The starting design was a nanobody (VHH) of 117 residues, modelled with all three CDR loops against a bacterial putative zinc ribbon domain-containing protein.

Target: MEEKICQSCGMNMKSAEDFGTNADGTRNEEYCIYCYQNGTFTRDVTMEEMVETNLEYLDHWNKETGNNFTPDEARPMLREFLSILKRWNKE

Starting binder: EVQLVESGGGLVQPGRSLTLSCAASGFRIKWWWMGWYRQAPGKQRELVAAILVSSINYADSVKGRFTISRDNAKNSIYLQMNSLRPEDTALYYCAAAAQGIGPKLYWGQGTQVTVSS

The two are predicted to dock like this:
């Protein structure tokens, strides 16, 4: 079974509990439970605000991957990454 | 189930080239951070090269000699290794991480590269 990526924040959705919910209560296949509930996004944020939210986990990510990116190094990488997800891609 | 399968390792003479491949299944690499790591005997595993979208990073020891690339259609990454040196001898691992809350690093089984005359 394919692990899907939340099209808002980028987290992988590994189990049924990770998926968001549509307005009718059914599982949303594109967004995670933290980003999307009852057919709406849980937070009204800009893509740049989502970049800053992801940066809060940078230290953990660095430890897990053996990297030492600074926030200034990671910010443009996260900006580019988020820009290709459905929520933030204006195309 | 996430799986990463490396191939292309072998015994080569110094100065020669090898291409490593990593085929991924269970996820689409397009949205993932993907990397090559290596571990020589008695050493700690070290990052060699990584790619996220269009951002590419290399360890200083391999810059100019190694090139990471990605083929989203084949769900695979590659490591082109040129001008190989004995100190490049190691077990090479493909690795993958998603972004977001609670990242987990997935590993392949490794493919051995041995550079000796």
């Amino acid at each position: 079974m394919e692990e899907k990526i939340c099209q808002s924040c980028g987290m992988n959705m590994k189990s049924a509990e990770d998926f968001g919910t549509n307005a009718d209560g059914t599982r949303n296949e594109e967004y995670c439970i933290y980003c999307y509930q009852n057919g709406t996004f849980t937070r009204d944020v800009t893509m740049e605000e989502m970049v800053e939210t992801n940066l809060e986990y940078l230290d953990h990510w660095n430890k897990e991957t053996g990297n030492n990116f600074t926030p200034d190094e990671a910010r443009p990488m996260l900006r580019e990454f988020l820009s290709i997800l459905k929520r933030w891609n204006k195309e | 189930e996430v799986q990463l399968v490396e191939s292309g390792g072998g015994l080569v003479q110094p100065g020669r080239s090898l291409t490593l491949s990593c085929a991924a299944s269970g996820f689409r690499i397009k949205w993932w951070w993907m990397g090559w790591y290596r571990q020589a005997p008695g050493k700690q595993r070290e990052l060699v090269a990584a790619i996220l979208v269009s951002s590419i990073n290399y360890a200083d020891s391999v810059k100019g000699r190694f090139t990471i690339s990605r083929d989203n259609a084949k769900n695979s990454i590659y490591l082109q290794m040129n001008s190989l040196r004995p100190e490049d001898t190691a077990l090479y691992y493909c690795a993958a991480a998603a972004q977001g809350i609670g990242p987990k690093l997935y590993w392949g089984q490794g493919t051995q590269v041995t550079v000796s005359s």

All structures and changes in binding were computed rather than measured. Numbering is sequential along each chain and follows no antibody scheme.

In CDR1, binder W31 lay against target I5, I84 and L85, and binder W33 against target W61 and T65. CDR2 met the target's helical residues M77, E80 and F81. CDR3 reached target Y34 and Y57 through I101, and target E3 through Y106.

## F27E

The F27E variant showed greatly reduced predicted binding. Binder F27, in CDR1, had only grazed target E2 and E3, yet with glutamate there the binder could not be placed reliably. A carboxylate may have been repelled by those two acids, or the ring may have supported the loop's shape. The starting design was kept.

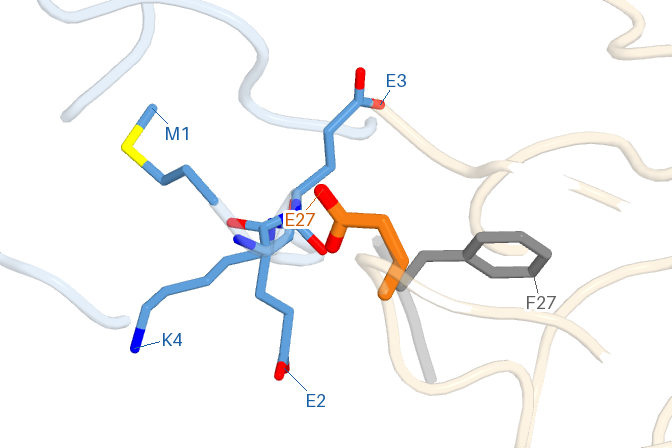
F27E laid onto the earlier pose near target M1, E2, E3 and K4, with the old side chain gray, the new one orange and target residues blue. These views use one predicted model apiece and draw its polar contacts as dashes; the discussion ignores those that don't recur across predictions.

## W31Y + G100P

Here W31Y + G100P was examined, and modelled binding was sharply diminished. Binder W31 had covered the hydrophobic patch of target I5, I84 and L85, while G100 in CDR3 brushed target C9, G10, M11 and N54. No dependable pose emerged. Tyrosine offers less surface and proline restricts the backbone, so either could have been responsible. Neither was retained.

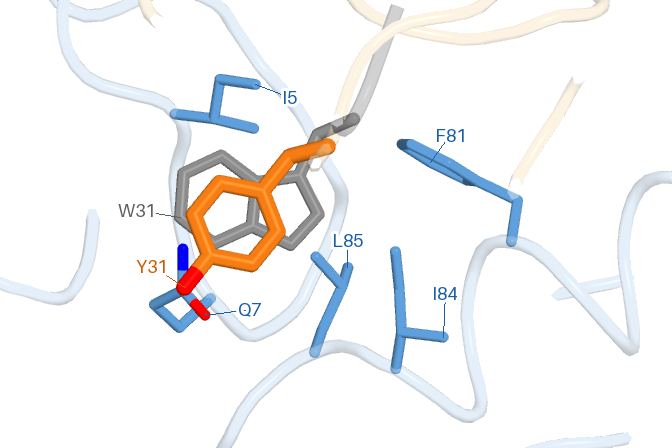
W31Y with target I5, Q7, F81, I84 and L85.

## Y106R

Y106R was predicted to strengthen binding greatly. The CDR3 tyrosine had hydrogen-bonded to target E3, and arginine made this a salt bridge. Charge pairing probably outweighed the cost of approaching the positive target K14. Binder W31 also gained contact with target Q7, and binder A97 and Q99 with target W61. This variant became the best design so far.

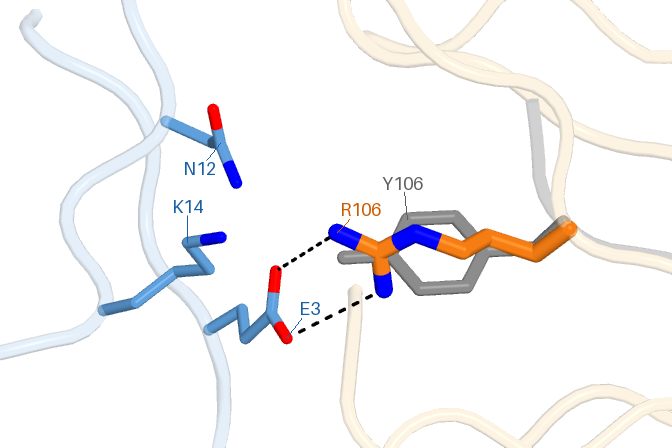
Y106R with target E3, N12 and K14.

## G26Y + W33Y

Against the best design so far, G26Y + W33Y bound better in the prediction. In CDR1, Y26 preserved the backbone hydrogen bond to target E3 and added packing against target M1. Binder Y33 still rested on target W61 and T65 and now hydrogen-bonded to target N67, as did binder N57.

The new interactions apparently outweighed a few losses, including the hydrogen bond from binder S55 to target E80. Neither mutation could be credited alone, and both were carried forward.

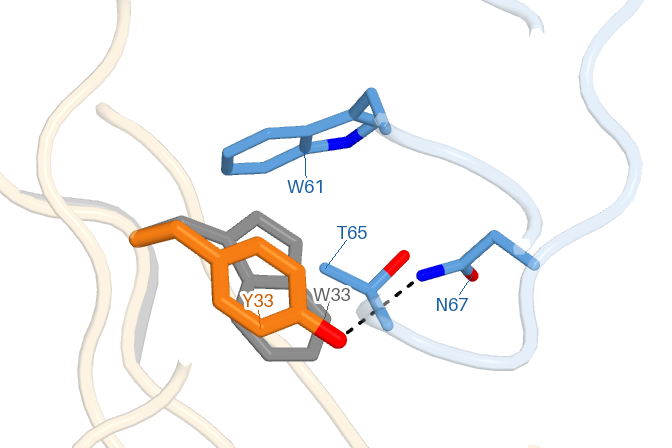
W33Y with target W61, T65 and N67.

## V53A + R106H

When V53A + R106H was modelled, it appeared to impair binding severely. In CDR2, A53 touched target E80 and F81 as valine had, although neighboring S54 lost its backbone hydrogen bond to E80. Binder H106 gave up the salt bridge to target E3 and found no lasting partner. Histidine, shorter and mostly neutral, was plausibly a poor substitute for arginine, but the alanine may have contributed. Both were discarded.

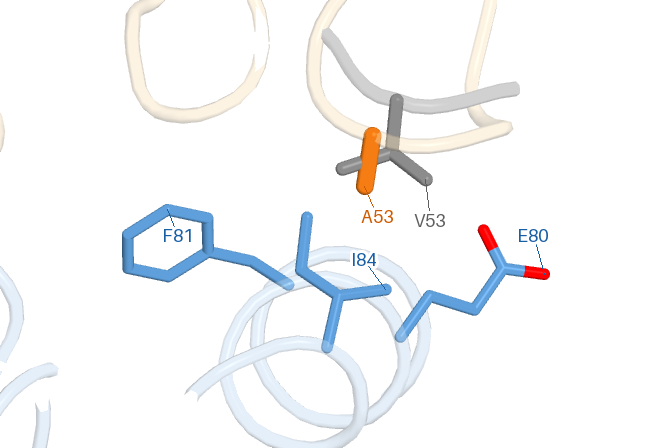
V53A with target E80, F81 and I84.

## W31V + A98Y

With W31V + A98Y, the binder was predicted to be a far looser partner. V31 no longer held target I5, I84 and L85, and Y98 in CDR3 lost the alanine's contact with target N12. The binder shifted, gaining a salt bridge from its K30 to target E80 but losing the contacts of its V2 and Y26 with target E3. Too little bulk at one site, or too much at the other, may have displaced it. The pair was dropped.

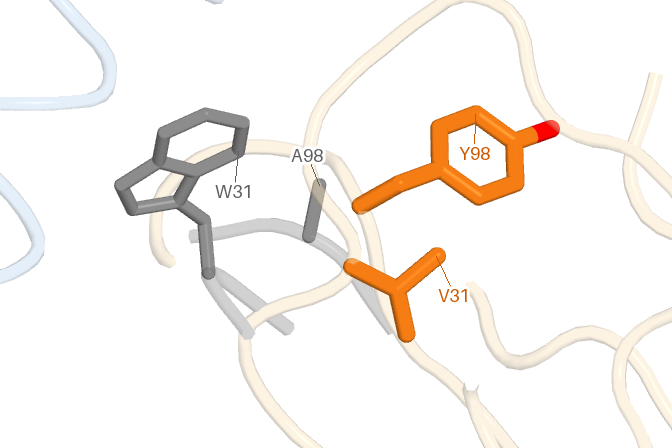
W31V + A98Y, with the old binder laid onto the new pose and no target residue close enough to draw.

## Y33E

The Y33E variant showed much weaker computed binding and was set aside. Binder Y33 had packed against target W61 and T65 while hydrogen-bonding to target N67. Glutamate gave no trustworthy pose, so its contacts could not be read. A charged side chain was probably ill suited to a place where aromatic rings had covered the target's tryptophan.

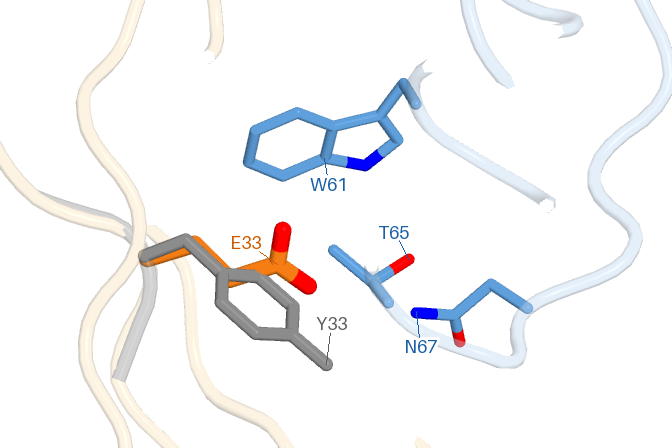
Y33E laid onto the earlier pose near target W61, T65 and N67.

## Y33M + L105H

Y33M + L105H greatly diminished predicted binding. Binder M33 maintained the packing against target W61 and T65 but lacked the hydrogen bond to target N67. In CDR3, H105 still touched target T65 and hydrogen-bonded to target E64, but lost the leucine's packing against E64. Binder A97 also parted from target W61. The cost could not be divided between the two mutations, and neither was kept.

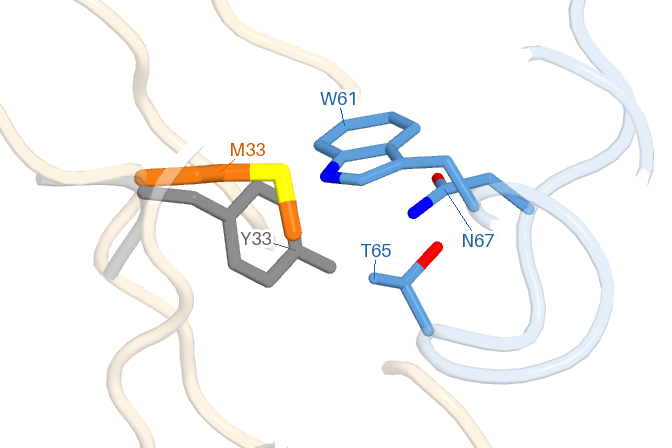
Y33M with target W61, T65 and N67.

## I101R

The prediction for I101R was stronger binding. In the best design so far, this CDR3 isoleucine touched only target Y57, whereas arginine reached target M11 and Y34 as well. No salt bridge appeared, so the benefit probably came from a long chain and flat guanidinium group lying against methionine and aromatic rings.

Elsewhere, hydrogen bonds formed from binder V2 to target E3 and from binder Q99 to target W61, and binder W32 met target N12. The mutation was carried forward.

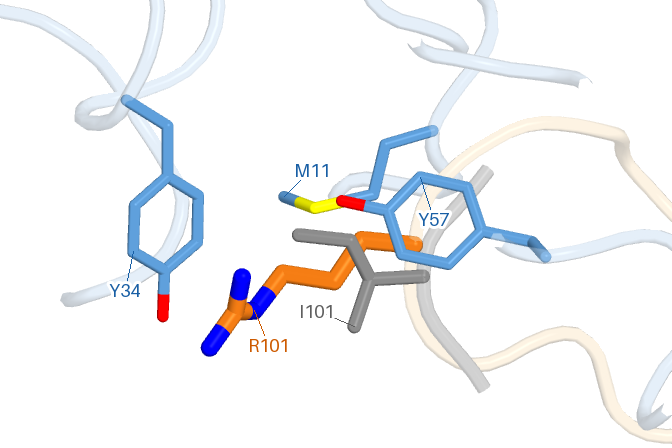
I101R with target M11, Y34 and Y57.

## N57F

Compared with the best design so far, N57F was computed to bind far worse. Binder N57, in CDR2, had hydrogen-bonded to target N67, and the variant could not be positioned with confidence. Phenylalanine has no polar side-chain group to answer an amide, and its ring may also have crowded the target loop. Asparagine stayed.

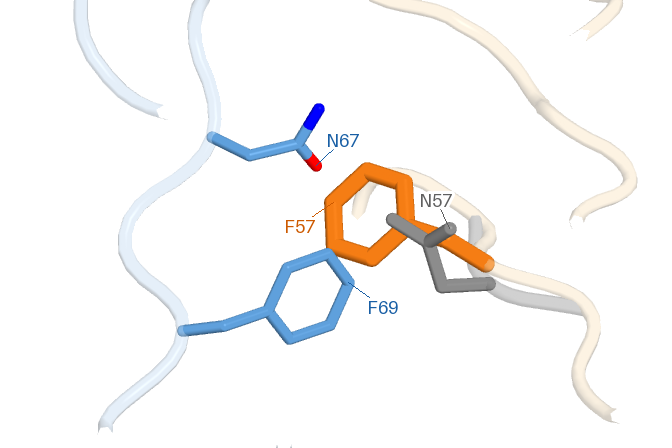
N57F laid onto the earlier pose near target N67 and F69.

## R101I + R106Y

Modelling R101I + R106Y suggested severely impaired binding. Binder I101 kept target Y57 but lost M11 and Y34, while binder Y106 merely skimmed target E3, N12 and K14. Backbone hydrogen bonds to target E3, N54 and H60 disappeared too. This agreed with the earlier gains from each arginine separately, and both arginines remained.

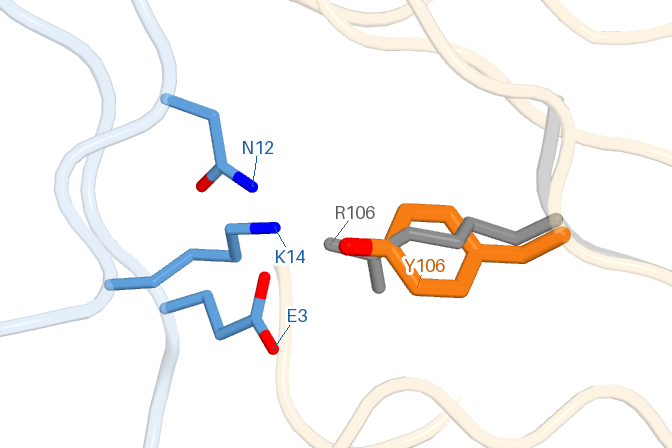
R106Y with target E3, N12 and K14.

## W31Y + R101I

Introducing W31Y + R101I made the binder a looser partner in the model. Binder Y31 still reached target I5, I84 and L85, but I101 again lost target M11 and Y34. The contacts with target E3, N12 and W61 that had arrived with R101 also vanished. Removing the arginine could therefore explain the decline, leaving the tyrosine's own effect uncertain. Neither mutation was adopted.

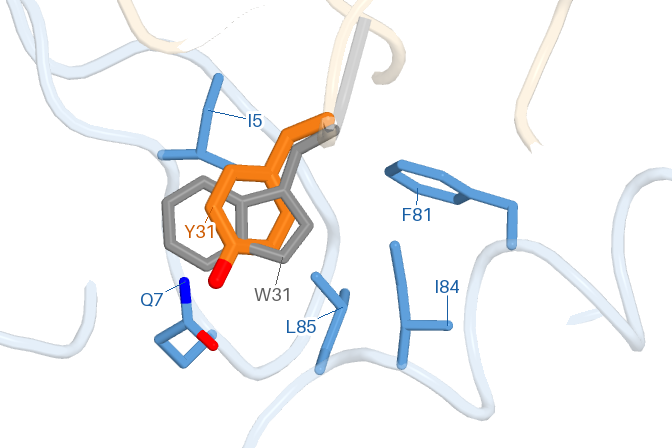
W31Y with target I5, Q7, F81, I84 and L85.

## R28K

The R28K variant showed essentially unchanged predicted binding. Both side chains at this CDR1 position lay against target E2, and lysine added a salt bridge to it. The contacts did not explain why this brought no gain, although an ion pair near a chain end may be worth little. R28 was retained.

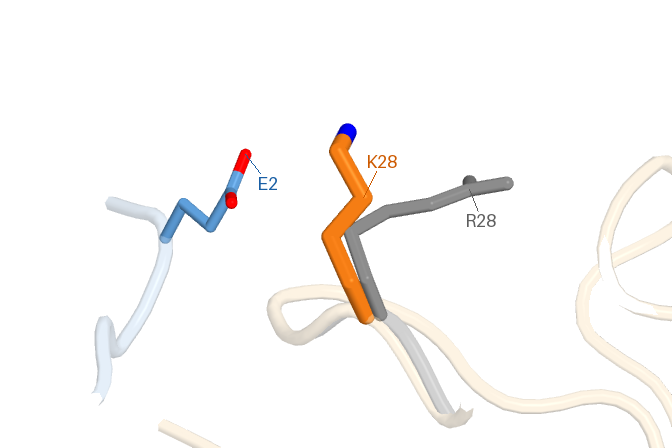
R28K with target E2.

## S54Y

With S54Y, computed binding fell steeply. The CDR2 serine had hydrogen-bonded to target E80 through both backbone and side chain, whereas tyrosine only leaned against it. The binder moved, gaining contacts with target M77, F81 and N54 but losing backbone hydrogen bonds to target E3 and the packing of its W31 against target I5. The ring probably held its hydroxyl too far out to replace serine's, and S54 was kept.

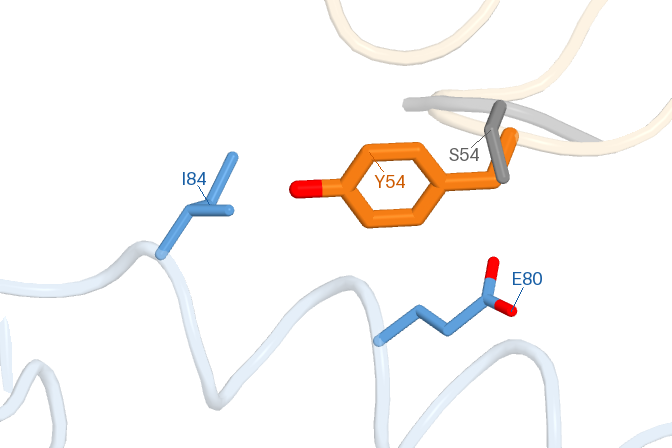
S54Y with target E80 and I84.

## R101Y

R101Y was predicted to weaken binding. Like isoleucine before it, binder Y101 touched target Y57 without engaging M11 or Y34, and the same supporting contacts with target E3, N12 and W61 were lost. An aromatic ring seemed unable to replace arginine's flexible reach or its charge, so R101 stayed.

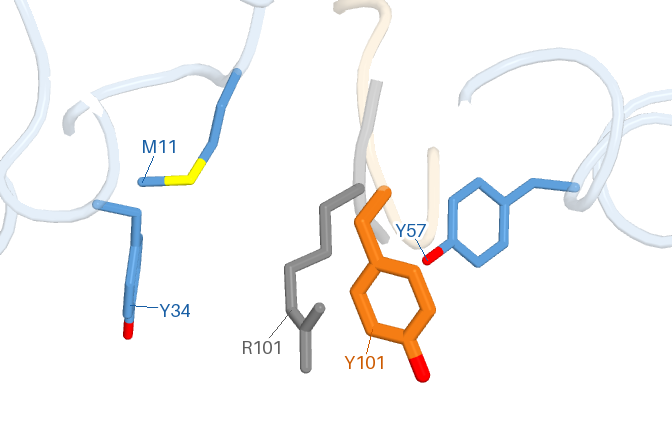
R101Y with target M11, Y34 and Y57.

## W32Y + P103A

W32Y + P103A was modelled to bind about as well as the best design so far. In CDR1, Y32 stayed against target I5 and exchanged packing against target N12 for hydrogen bonds to N12 and E3. In CDR3, A103 kept the backbone hydrogen bond to target H60 but lost the proline's packing against H60 and W61.

Binder A98 gained a hydrogen bond to target W61, while binder Q99 and V2 lost theirs to target W61 and E3. Gains and losses may have balanced, and the pair was not carried forward.

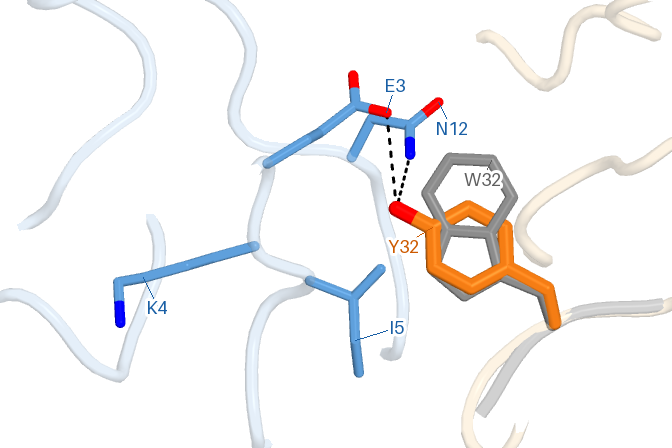
W32Y with target E3, K4, I5 and N12.

## What the predictions favored

The best design overall carried G26Y + W33Y + I101R + Y106R. It was predicted to bind far better than the start, with a confidently modelled interface.

Final binder: EVQLVESGGGLVQPGRSLTLSCAASYFRIKWWYMGWYRQAPGKQRELVAAILVSSINYADSVKGRFTISRDNAKNSIYLQMNSLRPEDTALYYCAAAAQGRGPKLRWGQGTQVTVSS

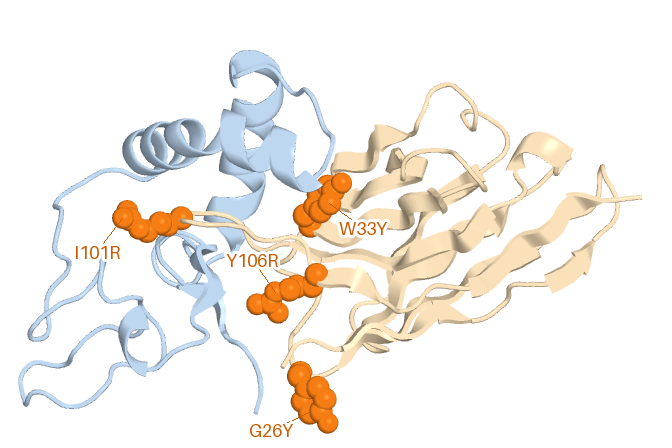
The final complex, with the target pale blue, the binder pale orange and side chains that differ from the start as orange spheres.

The predictions most clearly favored two CDR3 arginines, each supported by a single mutation. Binder R106 paired its charge with target E3, while binder R101 spread across target M11, Y34 and Y57.

In CDR1, they favored a large aromatic residue at 31 over target I5, I84 and L85. Tyrosine at 33, covering target W61 and bonding to N67, was favored jointly with tyrosine at 26. In CDR2, small polar side chains suited binder positions 54 and 57, opposite target E80 and N67.

The changes to avoid were glutamate at binder 27 or 33, bulky rings at 54 or 57, and replacement of either CDR3 arginine. Binder V53, A98, G100 and L105 were altered only in unfavorable pairs, so their individual requirements remained unresolved. R28K and W32Y + P103A were tolerated, but their new polar contacts brought no predicted advantage.